# Side-chain edits in a minibinder against aspartate 1-decarboxylase

The target was aspartate 1-decarboxylase, the enzyme that converts aspartate to β-alanine. The site spanned several strands, their neighbouring loops and a short helical segment, which the 68-residue binder met with its N-terminal loop and its first and third helices. All structures and binding outcomes described here were computed by structure prediction, and none was measured.

Target sequence: MLRTMLKSKIHRATVTQADLHYVGSCTIDADLMEAADILEGEQIDIVDIDNGNRLTTYAITGDRGTGVIGINGAAARLISPGDLVIIIGYAQYSEEDLKNYASRVVFVDGNNKQVELGGDPAQVPDGSGLKNPRHPEA

Starting binder: QYYRNEEDQREYAAARFRELLQDPDLTEEERRAIEAYLATGDPEALYRSALALGRVKQRAAERRQRRR

Backbone model:
Amino acid sequence: MLRTMLKSKIHRATVTQADLHYVGSCTIDADLMEAADILEGEQIDIVDIDNGNRLTTYAITGDRGTGVIGINGAAARLISPGDLVIIIGYAQYSEEDLKNYASRVVFVDGNNKQVELGGDPAQVPDGSGLKNPRHPEA
Amino acid sequence: QYYRNEEDQREYAAARFRELLQDPDLTEEERRAIEAYLATGDPEALYRSALALGRVKQRAAERRQRRR
């Protein structure tokens, strides 16, 4: 039996671009794709925290280190620049795969840069103080 | 929420950025990016303005958690 499980999550990233004139997809900074274990062409869901919209699309690789999160095509009718989103990847796992199951959950700072987390990928960074030192203006 | 065309999307984003200029936690750099975008529509200014809006929302959420 295969189970569909959470594989990847980029949590509360900021949308930097939304454009109706591109081929439907989501452009994601290559650093974030690698951290979350998302490949180019991989199916993803996007949940918009600001308005509750949810959609399915696929990932394309954006310029490394830029923090780009671009919503392309028809999805841009539902999501606006400046919205906070959750990007979610699922995969099918066999019983054997689940013996060592772990997901890749990525948290980002105010520039969409990965925040280093100790230990379990499901952990949130220690207190809000860690977020403050990571703020670009600090 | 649904945008019929690019004009609707731009107007919605611009309205949000104008409101953001009232936020006391906005940095001078963030303010300049927003003002540049509202004046010119420059894509680079849009990118910086979008990040500024995301940061403001995150800071506001943190303040609400601390009030409990």

Each candidate was made from, and compared with, the best design up to that point, termed the reference. Edits always refer to the binder.

## Helix 3 and the periphery

Once R59->P was introduced, the predicted interaction weakened greatly. R59 had made no stable contact, yet the variant could not be placed reliably on the target. Proline lacks the amide hydrogen needed within a helix and probably distorted helix 3, which carried much of the interface.

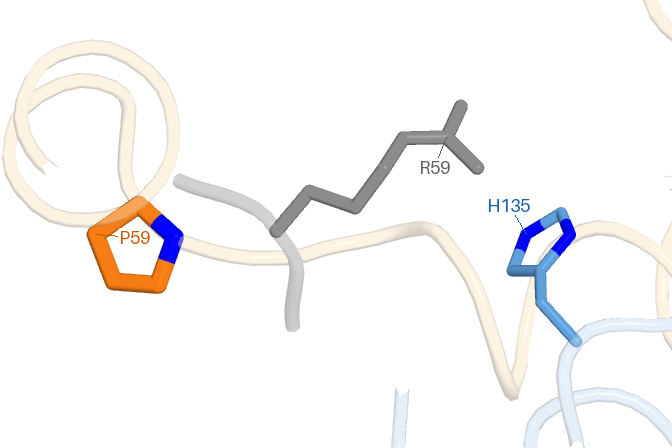
R59->P overlaid on the earlier pose near target H135, with the old side chain gray, the new one orange and target residues blue. Only one of the repeated predictions is pictured each time, with dashes for its possible hydrogen bonds; some don't hold up in repeat predictions, and the text doesn't count them.

The R4->M/F17->Y/A61->L variant, modelled with the target, was seemingly a much weaker binder. The backbone hydrogen bond from position 4 to target R77 disappeared, Y17 only grazed target P81, as F17 had, and L61 brushed target R12 and L84. The pose shifted, and binder E6 gained a salt bridge to R77 while the first three binder residues lost contacts with N53 and R77. No single edit could be blamed.

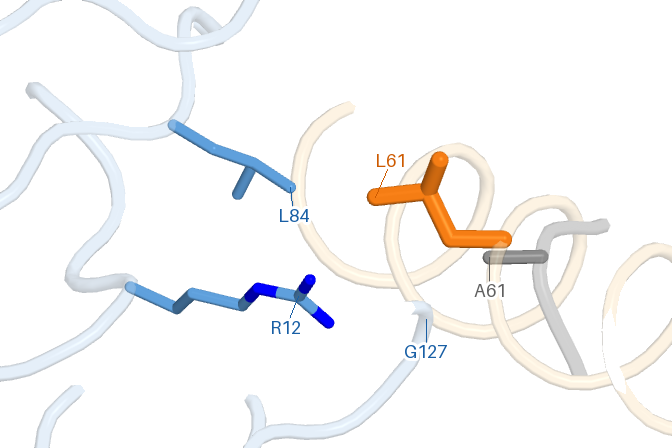
A61->L beside target R12, L84 and G127.

With T27->I, predicted affinity stayed put. Neither side chain at this loop position engaged the target.

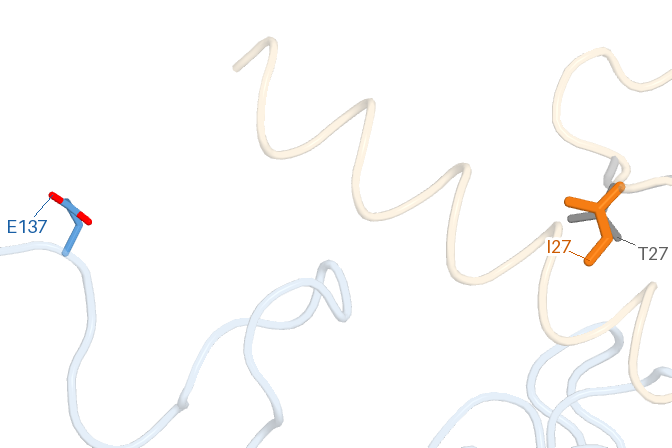
T27->I with target E137.

The effect of R66->N on computed binding was neutral. This position, late in helix 3, had no lasting target contact with or without its positive charge.

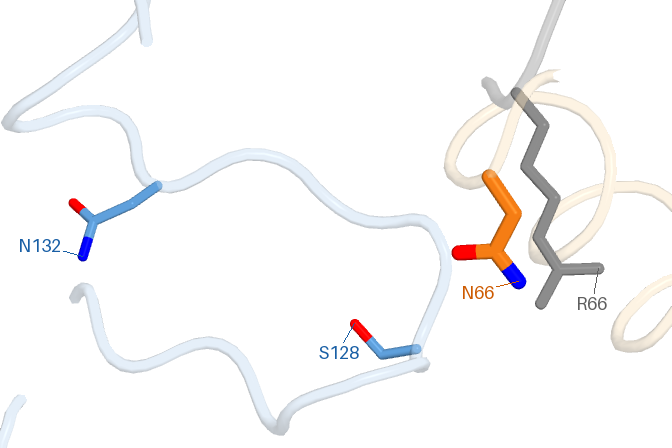
R66->N near target S128 and N132.

## The face of helix 3

For L51->M, predicted affinity matched the reference. Methionine kept leucine's contacts with target T14, T16 and N111 and also reached N112. The patch apparently accepted either nonpolar chain without rewarding the extra reach.

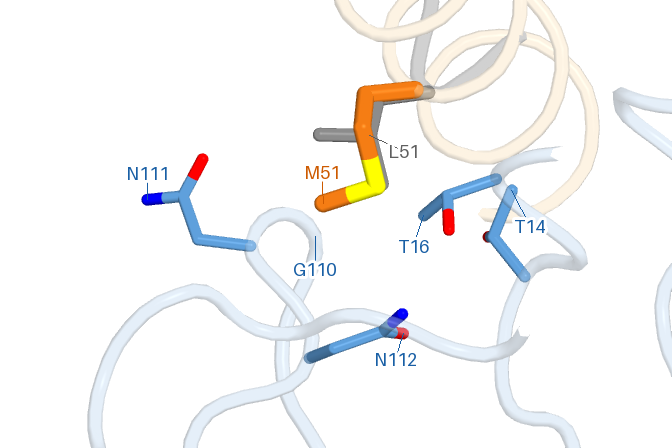
L51->M among target T14, T16, G110, N111 and N112.

Once Y47->H was introduced, the modelled interaction strengthened, and this candidate became the reference. Tyrosine had rested against target T16 and V68 and hydrogen-bonded to the backbones of T66 and V68. Histidine kept the packing and the T66 bond but gave up the V68 bond. The smaller polar ring may have fitted this loop more comfortably, although the contacts alone did not explain the gain.

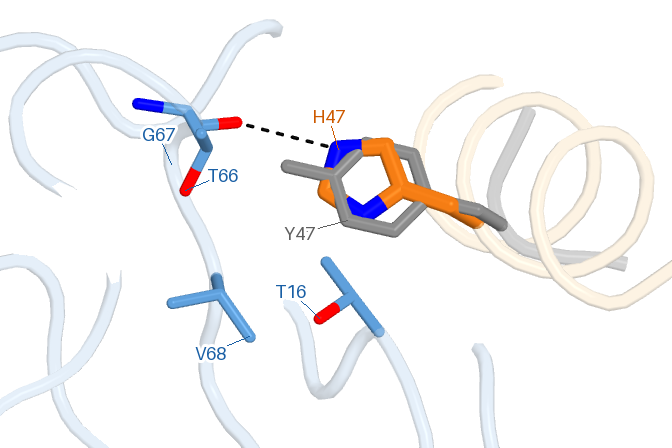
Y47->H against target T16, T66, G67 and V68.

## Contacts around target residues 76–82

The Q9->L variant was seemingly no different as a binder in the model. In helix 1, glutamine had touched target A18 and hydrogen-bonded to the A76 backbone, whereas leucine lay against L20 and A76. Nonpolar packing may have offset both the missing bond and the contacts that binder Q1 and Y3 lost with N53, R77 and S80.

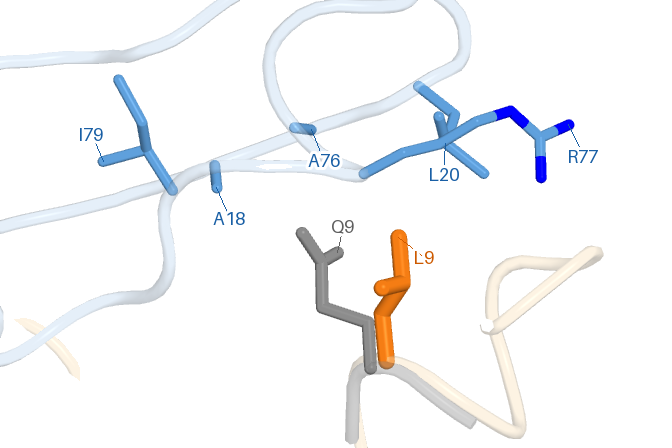
Q9->L among target A18, L20, A76, R77 and I79.

With L53->Y, affinity was expected to remain much the same. Both side chains covered target G82, where the absence of a side chain presumably left room for a ring. Binder F17 gained contact with P81, while Q1 lost its bond to N53 and K57 lost contacts with D50 and D83.

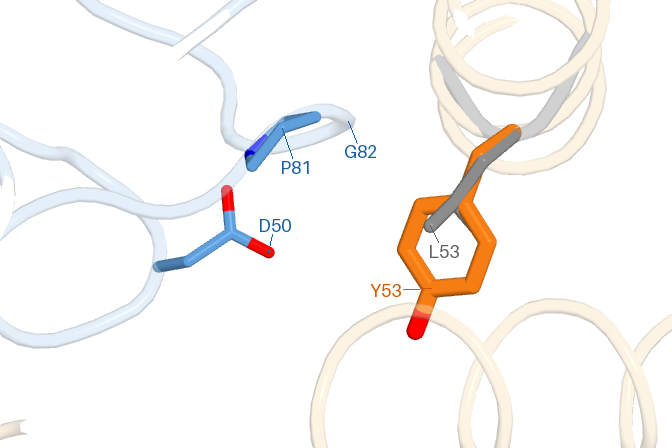
L53->Y beside target D50, P81 and G82.

## The N-terminal loop and its neighbours

The effect of Y2->W on predicted binding was a reduction. Tyrosine had lain against target R77, a favourable pairing of an aromatic ring with arginine, but tryptophan found no stable partner. The bulkier ring may not have fitted the same arrangement. The bond from binder Q1 to N53 also went, though it had vanished in neutral candidates too.

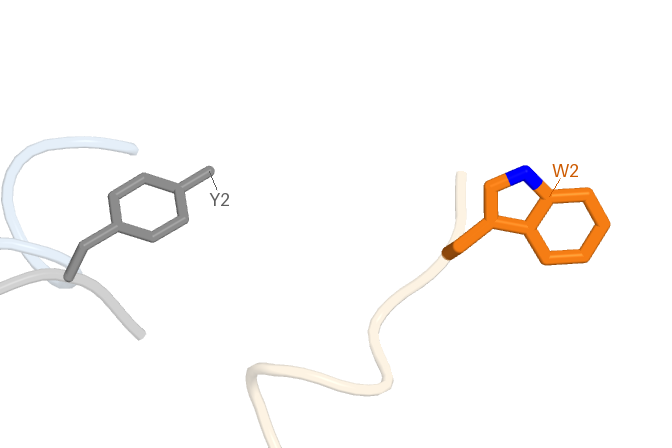
Y2->W with the old binder overlaid on the new pose and no target residue near enough to draw.

For R4->E/Q9->L/F17->W, computed affinity decreased relative to the reference. Position 4 lost its backbone bond to target R77, L9 no longer engaged the target, and W17 merely skimmed P81. Binder Q1 and Y3 also lost contacts. Because Q9->L alone had been tolerated, the decline probably involved one or both of the other edits.

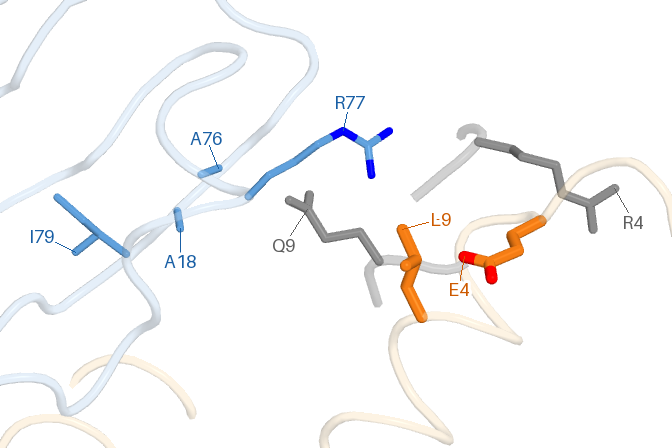
Q9->L and R4->E with target A18, A76, R77 and I79.

Once Q1->H/Y3->D/L51->H was introduced, the predicted interaction weakened sharply, and no dependable binding arrangement emerged. Q1 had bonded to target N53, Y3 had lain against R77 and S80 with backbone bonds to R77, and L51 had covered T14, T16 and N111. Placing polar groups at two separate packing sites may have been too costly, but the edits' effects could not be separated.

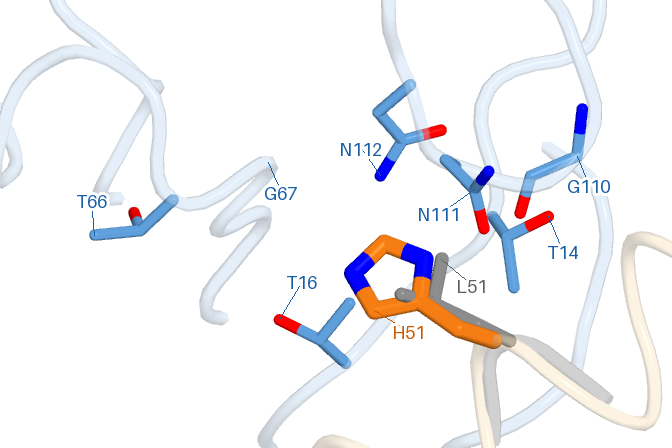
L51->H among target T14, T16, T66, G67 and G110–N112.

## Helices 1 and 3 around target D19 and P81

The modelled E6->S/A13->T/L53->H variant seemingly bound as well as the reference. Serine removed a negative charge close to target D19 and kept the hydrogen bond to H21, but lost the packing there. Position 13 traded a faint contact with S80 for one with P81, and H53 still covered G82. Any electrostatic relief may have been cancelled by losses, including the salt bridge from binder K57 to D83.

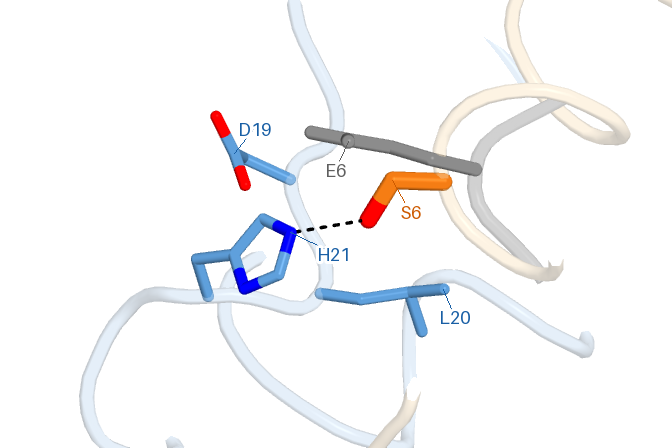
E6->S near target D19, L20 and H21.

With L46->I, affinity was predicted to fall steeply. Both isomers touched target P81. Binder Q9 and R16 gained hydrogen bonds to the target backbone, while Q1 and Y3 lost contacts, changes that did not account for so large a drop. Isoleucine branches closer to the backbone and may have disturbed helix 3 or its seating on the proline.

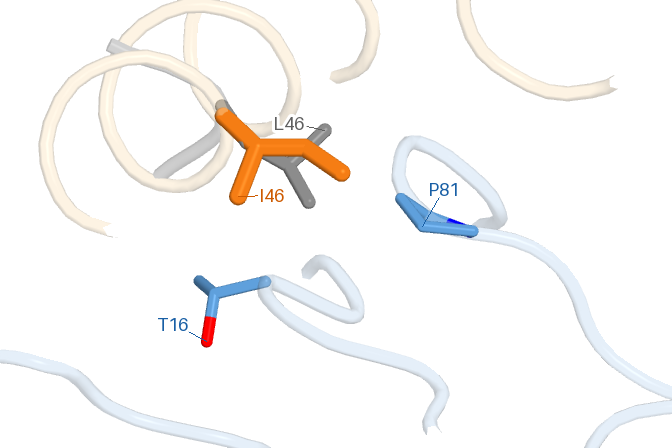
L46->I beside target T16 and P81.

The effect of Y12->L/R16->K/A50->L on computed binding was a large reduction. L12 lost tyrosine's contact with target S80, and K16, though still positive, kept neither arginine's salt bridges to D50 and D83 nor its bond to S80. L50 touched T16 and P81, as alanine had, but its bulk may have wedged the surfaces apart. Despite new contacts from binder Y2 and Q58, Y3 lost its backbone bonds to R77. The edits were not tested individually.

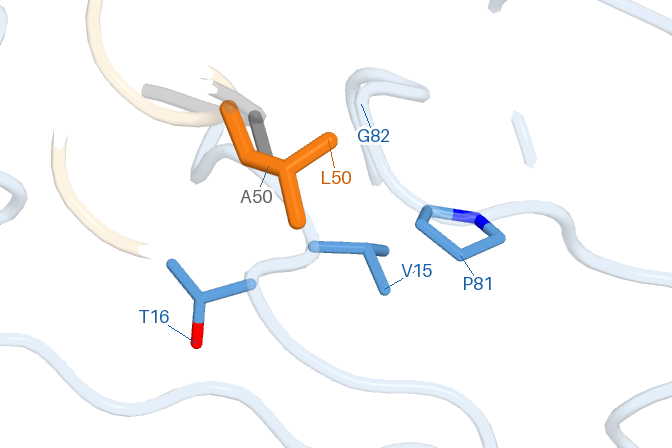
A50->L among target V15, T16, P81 and G82.

For E6->Q/A13->T/R68->Q, predicted affinity increased, making this candidate the reference. Uncharged Q6 lay against target D19 and hydrogen-bonded to the A18 and L20 backbones, replacing glutamate's contacts with H21. T13 settled against P81, while position 68 remained unengaged. Binder Y3 and Q9 gained contacts with S80 as Y12 lost its own. Removing the charge while keeping the side chain's reach plausibly helped, since the earlier combination containing serine and T13 had been neutral, but no variant isolated this effect.

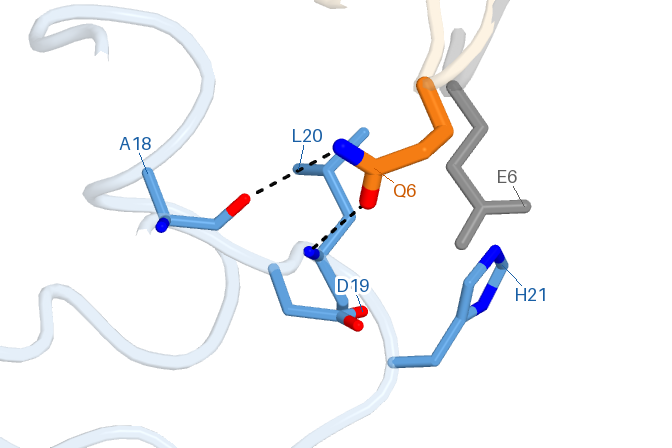
E6->Q against target A18, D19, L20 and H21.

Once E11->R was introduced, the predicted interaction persisted essentially unaltered. Neither charge at this helix 1 position engaged the target.

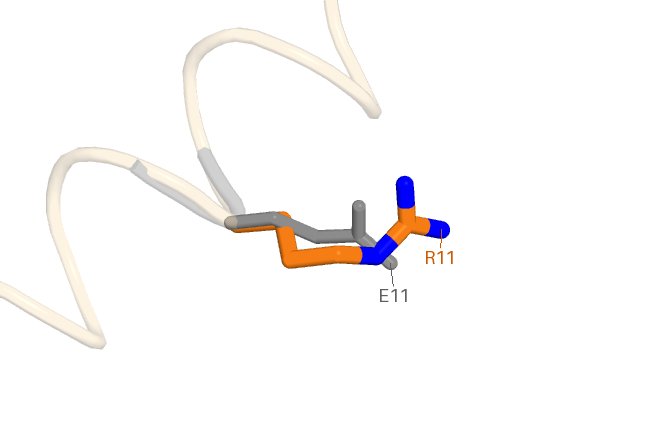
E11->R, with no target residue within drawing range.

## The complete interface

The best design carried Y47->H and E6->Q/A13->T/R68->Q. It was predicted to bind far better than the starting binder, with a confidently modelled interface.

Final binder: QYYRNQEDQREYTAARFRELLQDPDLTEEERRAIEAYLATGDPEALHRSALALGRVKQRAAERRQRRQ

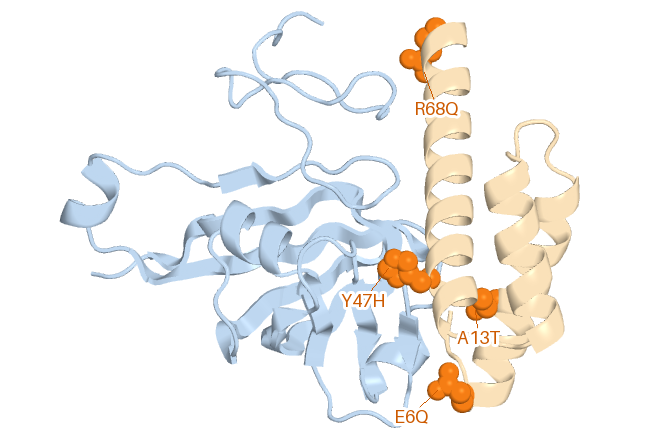
The final complex, with the target pale blue, the binder pale orange and side chains differing from the start as orange spheres.

The predictions favoured an N-terminal loop with tyrosines at positions 2 and 3 against target R77, and backbone bonds to that residue from positions 3 and 4. In helix 1, the best combination placed a neutral, hydrogen-bonding glutamine at position 6 beside acidic D19 and a threonine at position 13 against P81. Position 9 accepted glutamine or leucine.

In helix 3, the models favoured leucine at position 46 against P81 and histidine at 47 against T16 and the T66–V68 loop. Leucine or methionine served at 51, and position 53 tolerated rings. The best design also retained the small A50, along with R55 bonded to target G110 and N111, and K57 paired with D50 and D83, although these were never varied alone.

The predictions argued against proline at position 59 within helix 3, isoleucine at 46 and tryptophan at 2. Combinations that loosened the loop's hold on R77 also tended to fare poorly, whereas single edits at the unengaged positions 11, 27 and 66 made little difference.